# A minibinder for the allosteric domain of LeuA

The target is the allosteric (dimerisation) domain-containing protein of 2-isopropylmalate synthase LeuA, from Actinomycetes.

Target sequence: MAVTDWRVSAAPDGGHRFVCGPDTGDGVREAEGEGSGPLPACVAALSRAGIDVTILDFREHATRGDGDSEAVAYVECRSGGVTAWDVGLDASGQAASVRALLAAVHRVR

Starting binder sequence: QRRKFSPESIEKFKKVVLILRRQSEENPPSEEVKADIEHAAKFVKAFVKENPPSPEFFVYIELFEEIMEKYDVKIDFRFRKFRQ

The predicted pose of the binder on its target:
Amino acid sequence: MAVTDWRVSAAPDGGHRFVCGPDTGDGVREAEGEGSGPLPACVAALSRAGIDVTILDFREHATRGDGDSEAVAYVECRSGGVTAWDVGLDASGQAASVRALLAAVHRVR
Amino acid sequence: QRRKFSPESIEKFKKVVLILRRQSEENPPSEEVKADIEHAAKFVKAFVKENPPSPEFFVYIELFEEIMEKYDVKIDFRFRKFRQ
């Protein structure tokens, strides 16, 4: 089951905290992690849930121009010797990055 | 084995191409946009390898190749030459 219900927040020490549930809002199998940024926090949470993932490549950029402000993120990850790319889009660069990572992780599991 | 790209990722691919087309209209081309295109090209190559070309995607693949040519980004998608 893909990770679809998640959030990122600031940690008190200037880091980031990632929290997710598998597919319900009730959080019986929540995973959480902290790190120096949104992706490290997400990786930590996944590791606590038994999913070991390495980020191999990452880039994020904003759109320019007219009135549609969005961020694009591209992530390549590896788990269990399998690699995959995916992409994330969101108004927030942090959210775009997490979406890209979770999409790529879903493909390697 | 990895899962195939989802329908949502296919729609994201189309949007990414349009975003990069807009960014590539700047003059002169910037190194920042070139780097964005280089990373997008790695994703596009993976996407194209796993999704044999269909009529609805050829427009986006051709447009992205034009963007790559403008920025001298060289990635070979090879399979579109053999789709016939």
């Amino acid at each position: 089951m893909a990770v679809t219900d998640w959030r990122v927040s600031a940690a008190p020490d200037g880091g980031h905290r990632f929290v997710c549930g598998p597919d319900t809002g009730d959080g019986v199998r929540e995973a959480e992690g902290e790190g120096s940024g949104p992706l490290p926090a997400c990786v930590a949470a996944l590791s606590r849930a038994g999913i070991d993932v390495t980020i191999l490549d990452f880039r994020e950029h904003a759109t320019r121009g007219d009135g549609d402000s969005e961020a694009v993120a591209y992530v390549e990850c590896r788990s269990g010797g399998v690699t995959a790319w995916d992409v994330g889009l969101d108004a927030s660069g942090q959210a775009a990055s997490v979406r890209a990572l979770l999409a790529a992780v879903h493909r390697v599991r | 084995q990895r899962r195939k790209f989802s329908p949502e990722s296919i729609e994201k691919f189309k949007k990414v191409v349009l975003i990069l087309r807009r960014q590539s209209e700047e003059n002169p081309p910037s190194e920042e946009v070139k780097a964005d295109i280089e990373h997008a090209a790695k994703f596009v190559k993976a996407f194209v390898k796993e999704n044999p070309p269909s009529p609805e995607f050829f427009v986006y693949i051709e447009l992205f190749e034009e963007i790559m040519e403008k920025y001298d980004v060289k990635i070979d998608f090879r399979f579109r030459k053999f789709r016939q």

All structures and binding outcomes here come from computational predictions of the interface, and none is measured.

## The N-terminal loop and the helical face

Against the starting design, the binder mutations Q1K/S9E/K12L/E32R likely lose on binding by a wide margin. E9 trades serine's hydrogen bond to target D86 for a like-charge pairing, although it gains a salt bridge to target R107. L12 still packs against target V87 and L89 but cannot make lysine's hydrogen bond to the V87 backbone. R32 puts positive charge beside target R59, while K1 stays peripheral. Charge repulsion is a plausible cost, and the starting design remains the current lead.

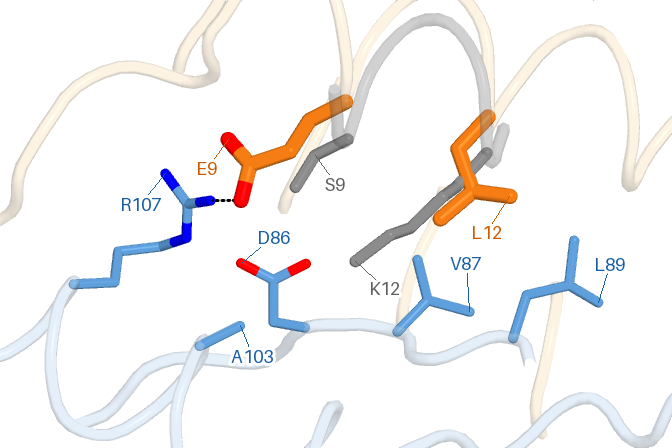
K12L and S9E near target D86, V87, L89 and R107, with old side chains in gray, new ones in orange and target residues in blue. Here and below, any dashes link polar atoms that lie close in one sampled model; the text goes by what most predictions agree on, which may be fewer bonds.

When introduced into this binder, F5L/R22E/D36L/K42H is predicted to impair binding severely. Binder positions 22, 36 and 42 lose their salt bridges to target D66, R59 and D57, respectively, although L36 and H42 keep some packing. In the loop, F5 lies against target W85, D86 and R107, whereas the smaller L5 only grazes R107. Lost charge pairing and lost aromatic surface may both contribute.

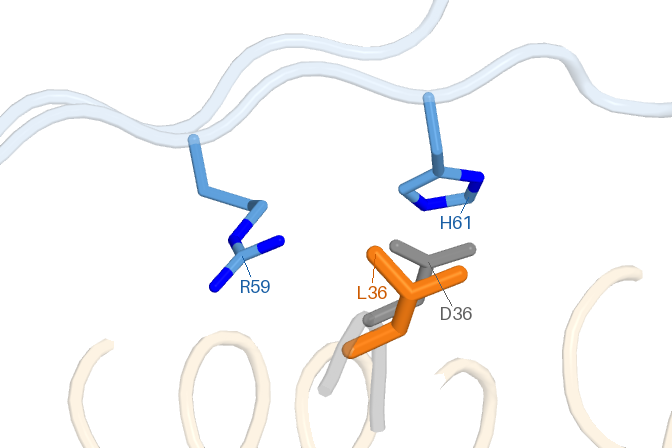
D36L beside target R59 and H61.

R3S/F5W/V16T/I19D renders the binder far less sticky toward the target in the prediction. No reliable bound arrangement emerges, so only the old contacts can be read. Binder R3 hydrogen-bonds to the backbone of target H106, R107 and R109, at the end of the target's helix, and serine has much less reach. On helix 1, binder V16 and I19 rest on target Y74 and T63, and polar replacements presumably suit those spots poorly.

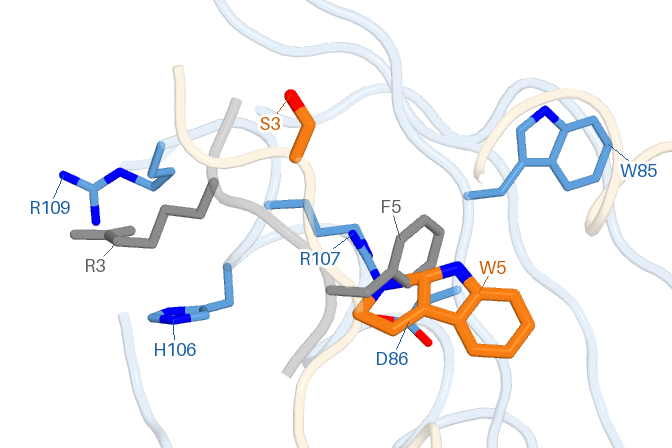
R3S and F5W with target W85, D86, H106, R107 and R109.

What F5W/F43I produces is weaker predicted binding. Binder W5 keeps contact with target R107 but leaves W85 and D86. I43, on helix 2, retains target Y74, W85 and V87 while losing D86, and binder A46 also comes away from W85. The two phenylalanines seem to fit this stretch of target strand better than a bulkier ring and a branched aliphatic chain do, though their shares cannot be separated.

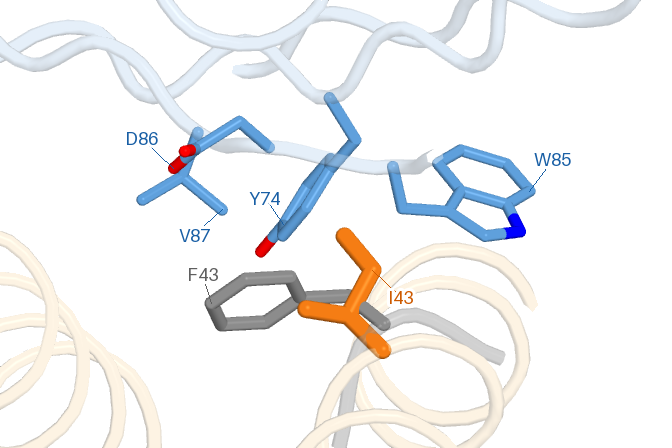
F43I against target Y74, W85, D86 and V87.

Against the current lead, R2Q/R22N likely ties on binding. Binder Q2 replaces a like-charge approach to target R107 with a hydrogen bond, while N22 gives up the salt bridge to target D66. A gain may be offsetting a loss, or both positions may matter little. Either way, that bridge looks dispensable here, and neither mutation is carried forward.

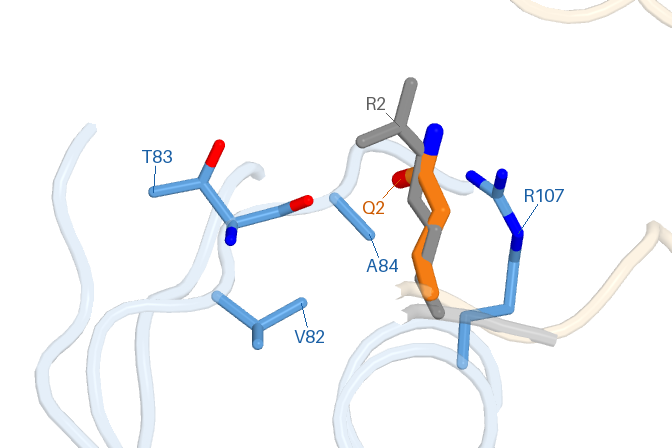
R2Q near target V82, T83, A84 and R107.

## Around the target strand from D57 to R64

Introducing K15R/Q23L/E32K/D36T impairs predicted binding. Binder R15 preserves lysine's salt bridge to target E70 and its packing on L89, and L23 adds packing on target T63 and R64. K32 makes no lasting contact. T36 still touches target H61 but loses the salt bridge to R59. Removing both acids near that arginine is a reasonable suspect, although some of binder R3's hydrogen bonds disappear too.

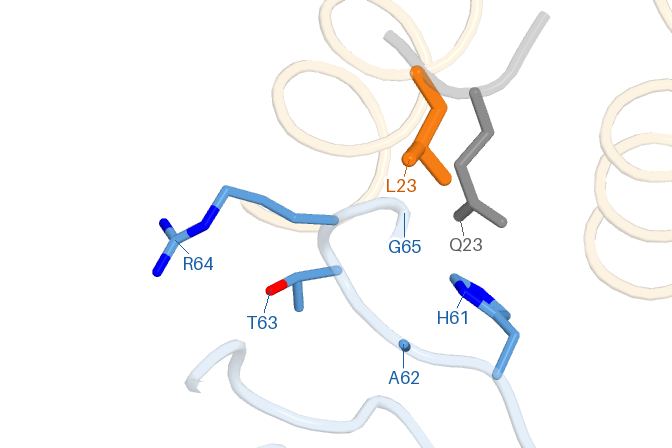
Q23L alongside the target segment from H61 to G65.

R3L/R22K/A35Y/D36F is expected to leave the binder much less sticky, and the model cannot place it on the target with confidence. Leucine lacks the side-chain donors of binder R3, and F36 cannot pair with the charge of target R59. Y35 adds another large ring near the same arginine, while K22 conserves charge. With no dependable structure, crowding and lost polar contacts remain conjectures.

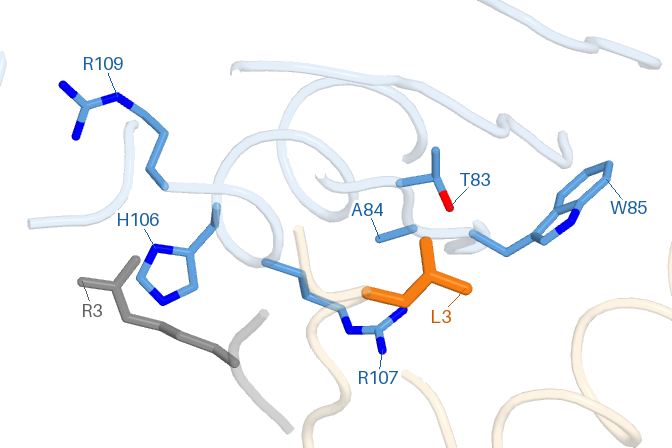
R3L near target W85, H106, R107 and R109, with the variant laid onto the earlier design's pose.

What K4Q/Q23E/K42R/E50D produces is essentially unaltered predicted binding. Binder R42 keeps the salt bridge to target D57 and the packing on W85, and D50 keeps the bridge to target R107. These sites appear to accept a change of side chain when the charge stays the same. Q4 remains marginal and E23 settles against target T63. The current lead is unchanged.

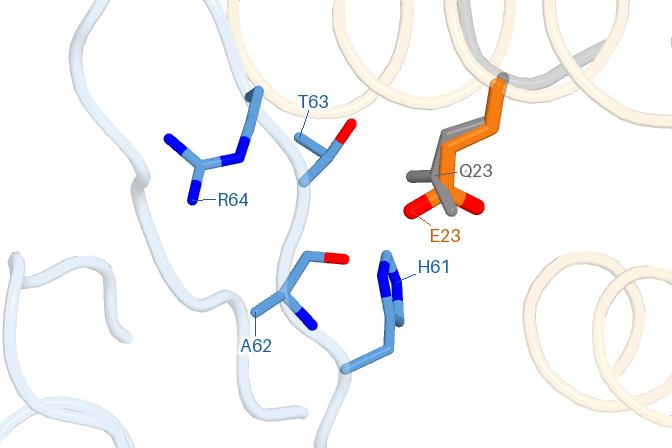
Q23E beside target H61, A62, T63 and R64.

## Helix 1 and the patch around target Y74 and V87

Compared with the current lead, K12F/I19P likely loses heavily on binding. No trustworthy complex is predicted. Binder K12 both packs on target V87 and L89 and hydrogen-bonds to the V87 backbone, and phenylalanine could do only the first job. Proline has no backbone NH, so at position 19 it may also distort helix 1 where the binder meets target T63.

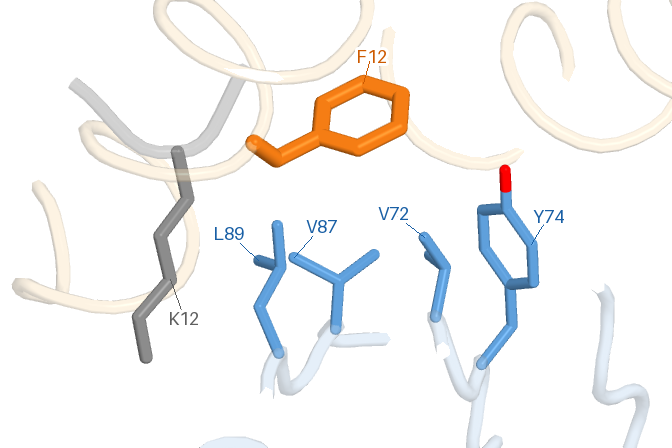
K12F near target V72, Y74, V87 and L89.

In this binder, F5Q/V16P sharply impairs modelled binding. The bound position is again uncertain. Q5 removes the ring that lies against target W85, D86 and R107, and P16 puts a helix breaker at the binder's contact with target Y74. Either could be enough to explain the result.

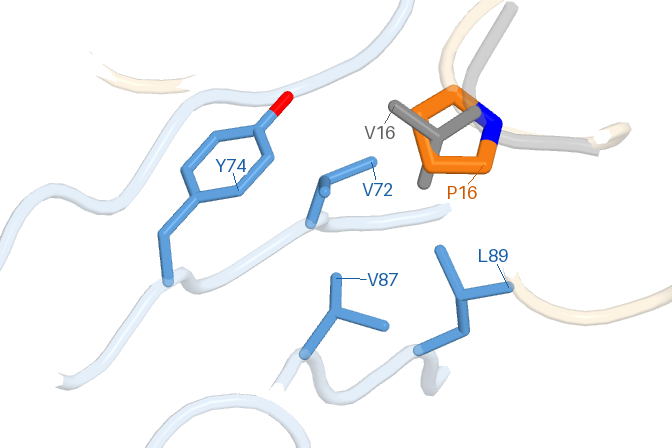
V16P near target V72, Y74, V87 and L89, with the variant superimposed on the earlier design's pose.

F5T/K12S/A40K/F43V makes the binder far less sticky by prediction, with no convincing docked structure. Three of the mutations shorten binder side chains that cover the target strand from W85 to V87. The fourth places a long, charged lysine where binder A40 sits against target Y74. The patch is probably underfilled in some places and crowded in another.

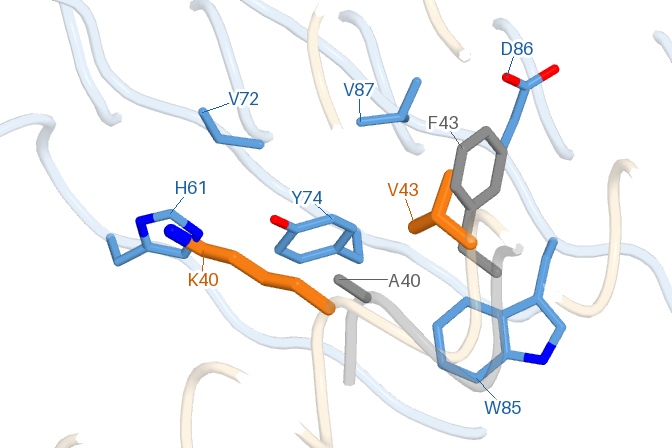
F43V and A40K near target Y74, W85, D86 and V87, with the variant laid onto the earlier design's pose.

## The binder loop beside target R107

What R2P/K15R produces is tighter predicted binding. Binder P2 keeps contact with target A84 and R107, adds V82, and removes a positive charge from beside R107. Proline may also steady this loop, where it has no helix to disrupt. R15 makes the same contacts with target E70 and L89 as lysine, which points toward P2 without isolating it. Elsewhere, binder L20 and H39 gain packing on target H61 and Y74, while S9 loses its bond to D86. This candidate becomes the current lead.

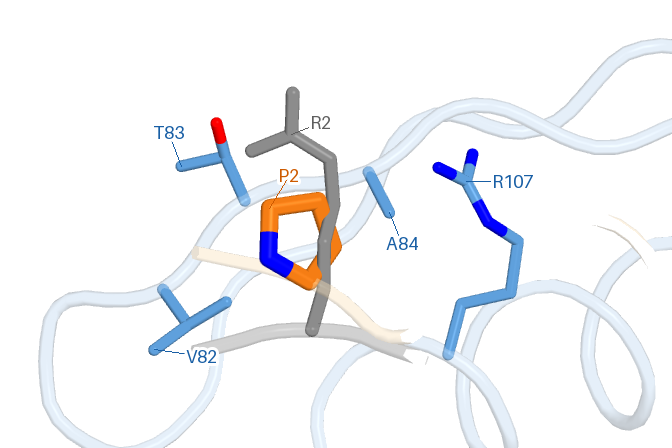
R2P against target V82, T83, A84 and R107.

Against the new lead, R3Q/D36V likely loses on binding. Binder Q3 preserves arginine's hydrogen bonds to the target backbone, though it no longer packs on H106. V36 keeps contact with target H61 but forfeits the salt bridge to R59. Since the loop's bonds survive, the missing acid is the more obvious explanation, although helix 1 also loses contacts with target H61 and V72.

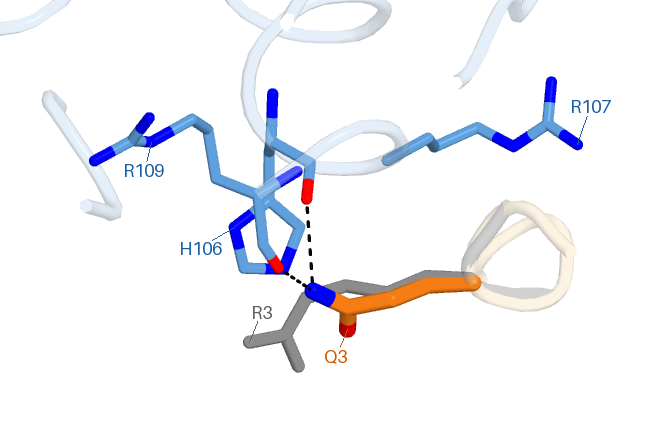
R3Q beside target H106, R107 and R109.

When introduced into the current lead, P2S/R3Q/F5H/A35P is predicted to impair binding. The binder's loop largely lets go: S2 and Q3 hold no consistent contact, and H5 only brushes target R107. Because Q3 stayed attached in the previous candidate, its grip seems to depend on its surroundings, perhaps P2 and F5. P35 gains packing on target R59 but may strain helix 2.

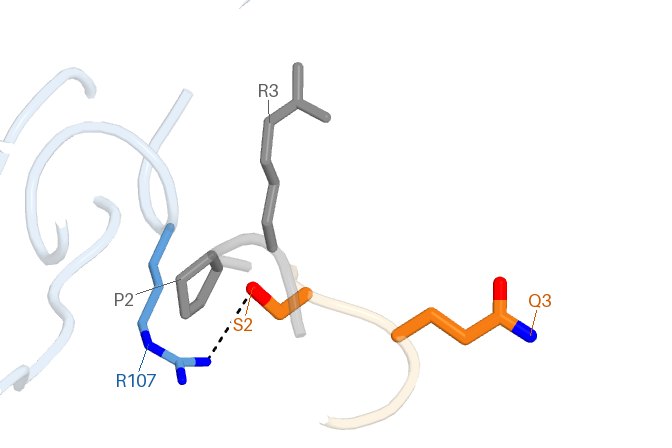
R3Q and P2S near target R107, with the old binder laid onto the new pose.

## Both helices along target R59, H61 and T63

K4P/I19L/Q23Y/F57S renders the binder stickier toward the target in the model. Binder Y23 exchanges glutamine's hydrogen bond to target H61 for packing on it and keeps T63, plausibly because a broad ring covers this strand well. L19 retains target T63 and E70 while losing V72. P4 hardly contacts the target and binder S57, on helix 3, has no steady contact, so any effect of theirs is probably indirect. Binder R3, S9 and F43 gain contacts with target H106, D86 and W85, respectively. No single mutation can take the credit, and all four pass into the current lead.

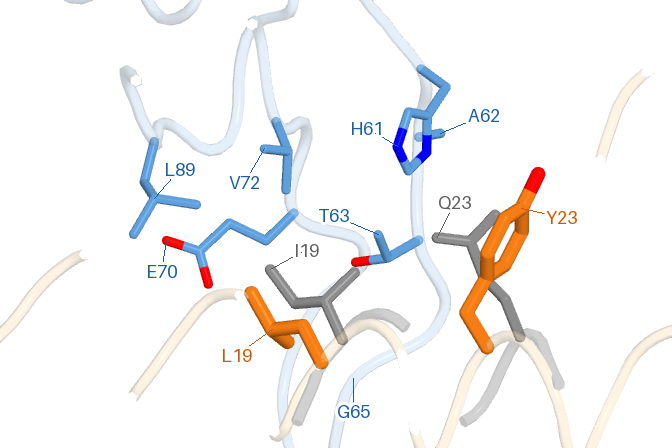
I19L and Q23Y near target H61, T63, E70 and V72.

What A35K/H39V produces is about the same predicted binding. Binder V39 loses histidine's hydrogen bond to target D57, keeps R59 and Y74, and adds packing on W85. K35 lies against target R59, which also gains a salt bridge from binder E32. The new contacts may balance the lost bond, and the mutations are not kept.

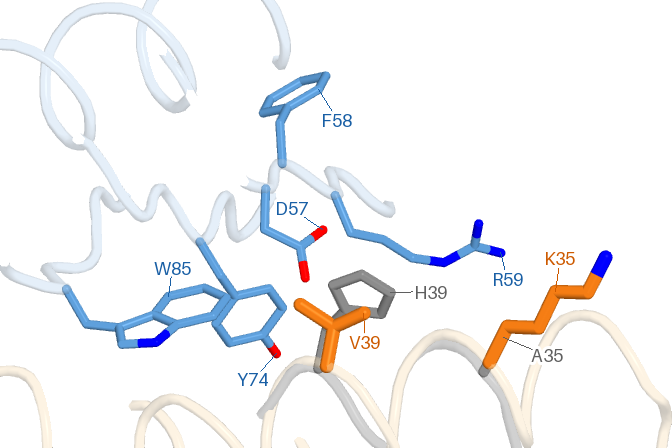
H39V and A35K with target D57, R59, Y74 and W85.

Relative to the current lead, F5M/R15L/Y23I/D36V likely loses a great deal of binding. Binder L15 and V36 drop the salt bridges to target E70 and R59. M5 keeps only target R107, and I23 touches T63 but no longer H61. Aliphatic side chains seem to be poor substitutes for this set of charges and rings.

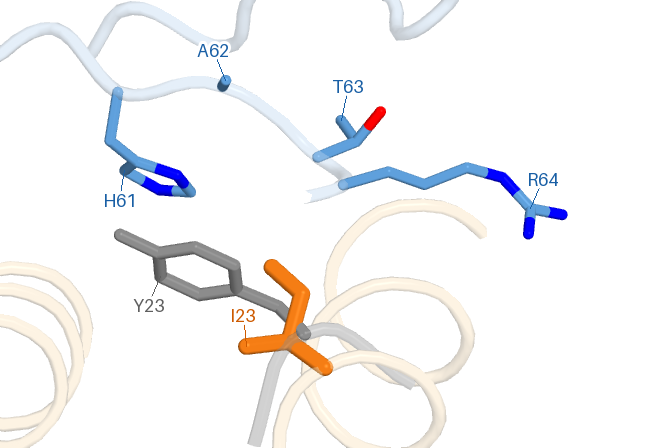
Y23I beside target H61, A62, T63 and R64.

Introduced into this binder, E26K/D36T is expected to impair binding greatly. In the current lead, binder E26 forms a salt bridge with target R64, whereas K26 finds no stable partner. T36 hydrogen-bonds to target R59 and packs on R59 and H61, but carries no charge. The result suggests that these arginines favor acidic partners, although binder R3 and S9 also lose hydrogen bonds farther away.

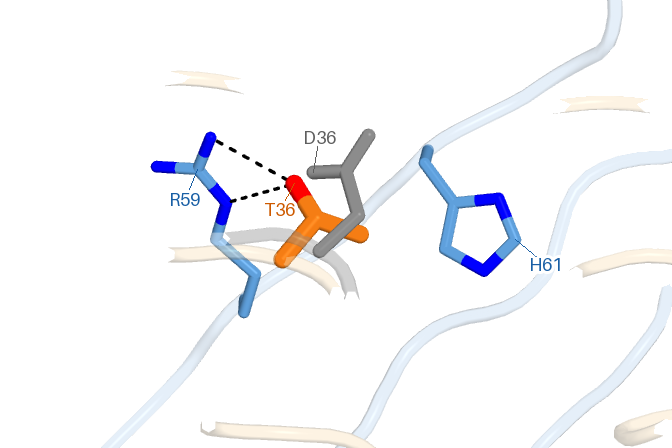
D36T with target R59 and H61.

## What the target wants from a binder

The best design overall carries R2P/K4P/K15R/I19L/Q23Y/F57S. It is predicted to bind better than the starting design, with a confidently modelled interface.

Its sequence: QPRPFSPESIEKFKRVVLLLRRYSEENPPSEEVKADIEHAAKFVKAFVKENPPSPESFVYIELFEEIMEKYDVKIDFRFRKFRQ

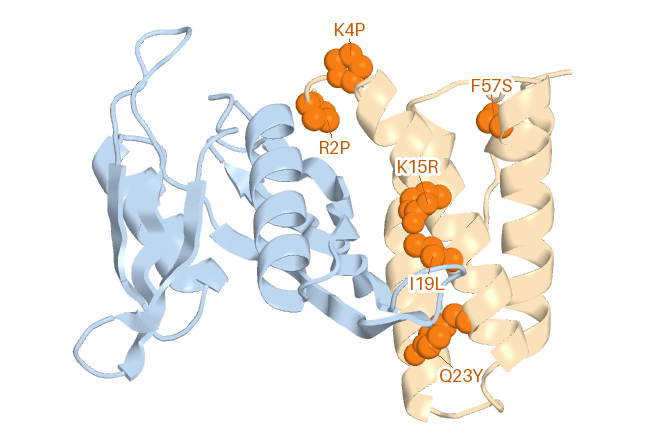
The whole final complex, with the target in pale blue, the binder in pale orange and the side chains that differ from the start as orange spheres.

The predictions favor a binder that covers the target's strands with nonpolar side chains and matches the surrounding charges. Binder F5 and F43 lie on the patch around target W85 and D86, with small A40 against Y74. K12 combines packing with polar bonds to target D86 and V87. Nonpolar residues at binder positions 16 and 19 and a tyrosine at 23 extend the coverage toward target H61 and T63. In the loop, the models favor proline at position 2 and arginine at 3, by the end of the target's helix.

The favored charges are acids at binder positions 26, 36 and 50, facing target R64, R59 and R107, and bases at 15 and 42, facing target E70 and D57. Every candidate that replaces F5, D36, R3 or K12 has weaker predicted binding, though always alongside other mutations. Binder position 22, position 39 and same-charge swaps at 15, 42 and 50 appear more forgiving. The predictions argue against proline within the contacting helices, against shrinking the two phenylalanines, and against neutralizing or reversing the acids that face the target's arginines.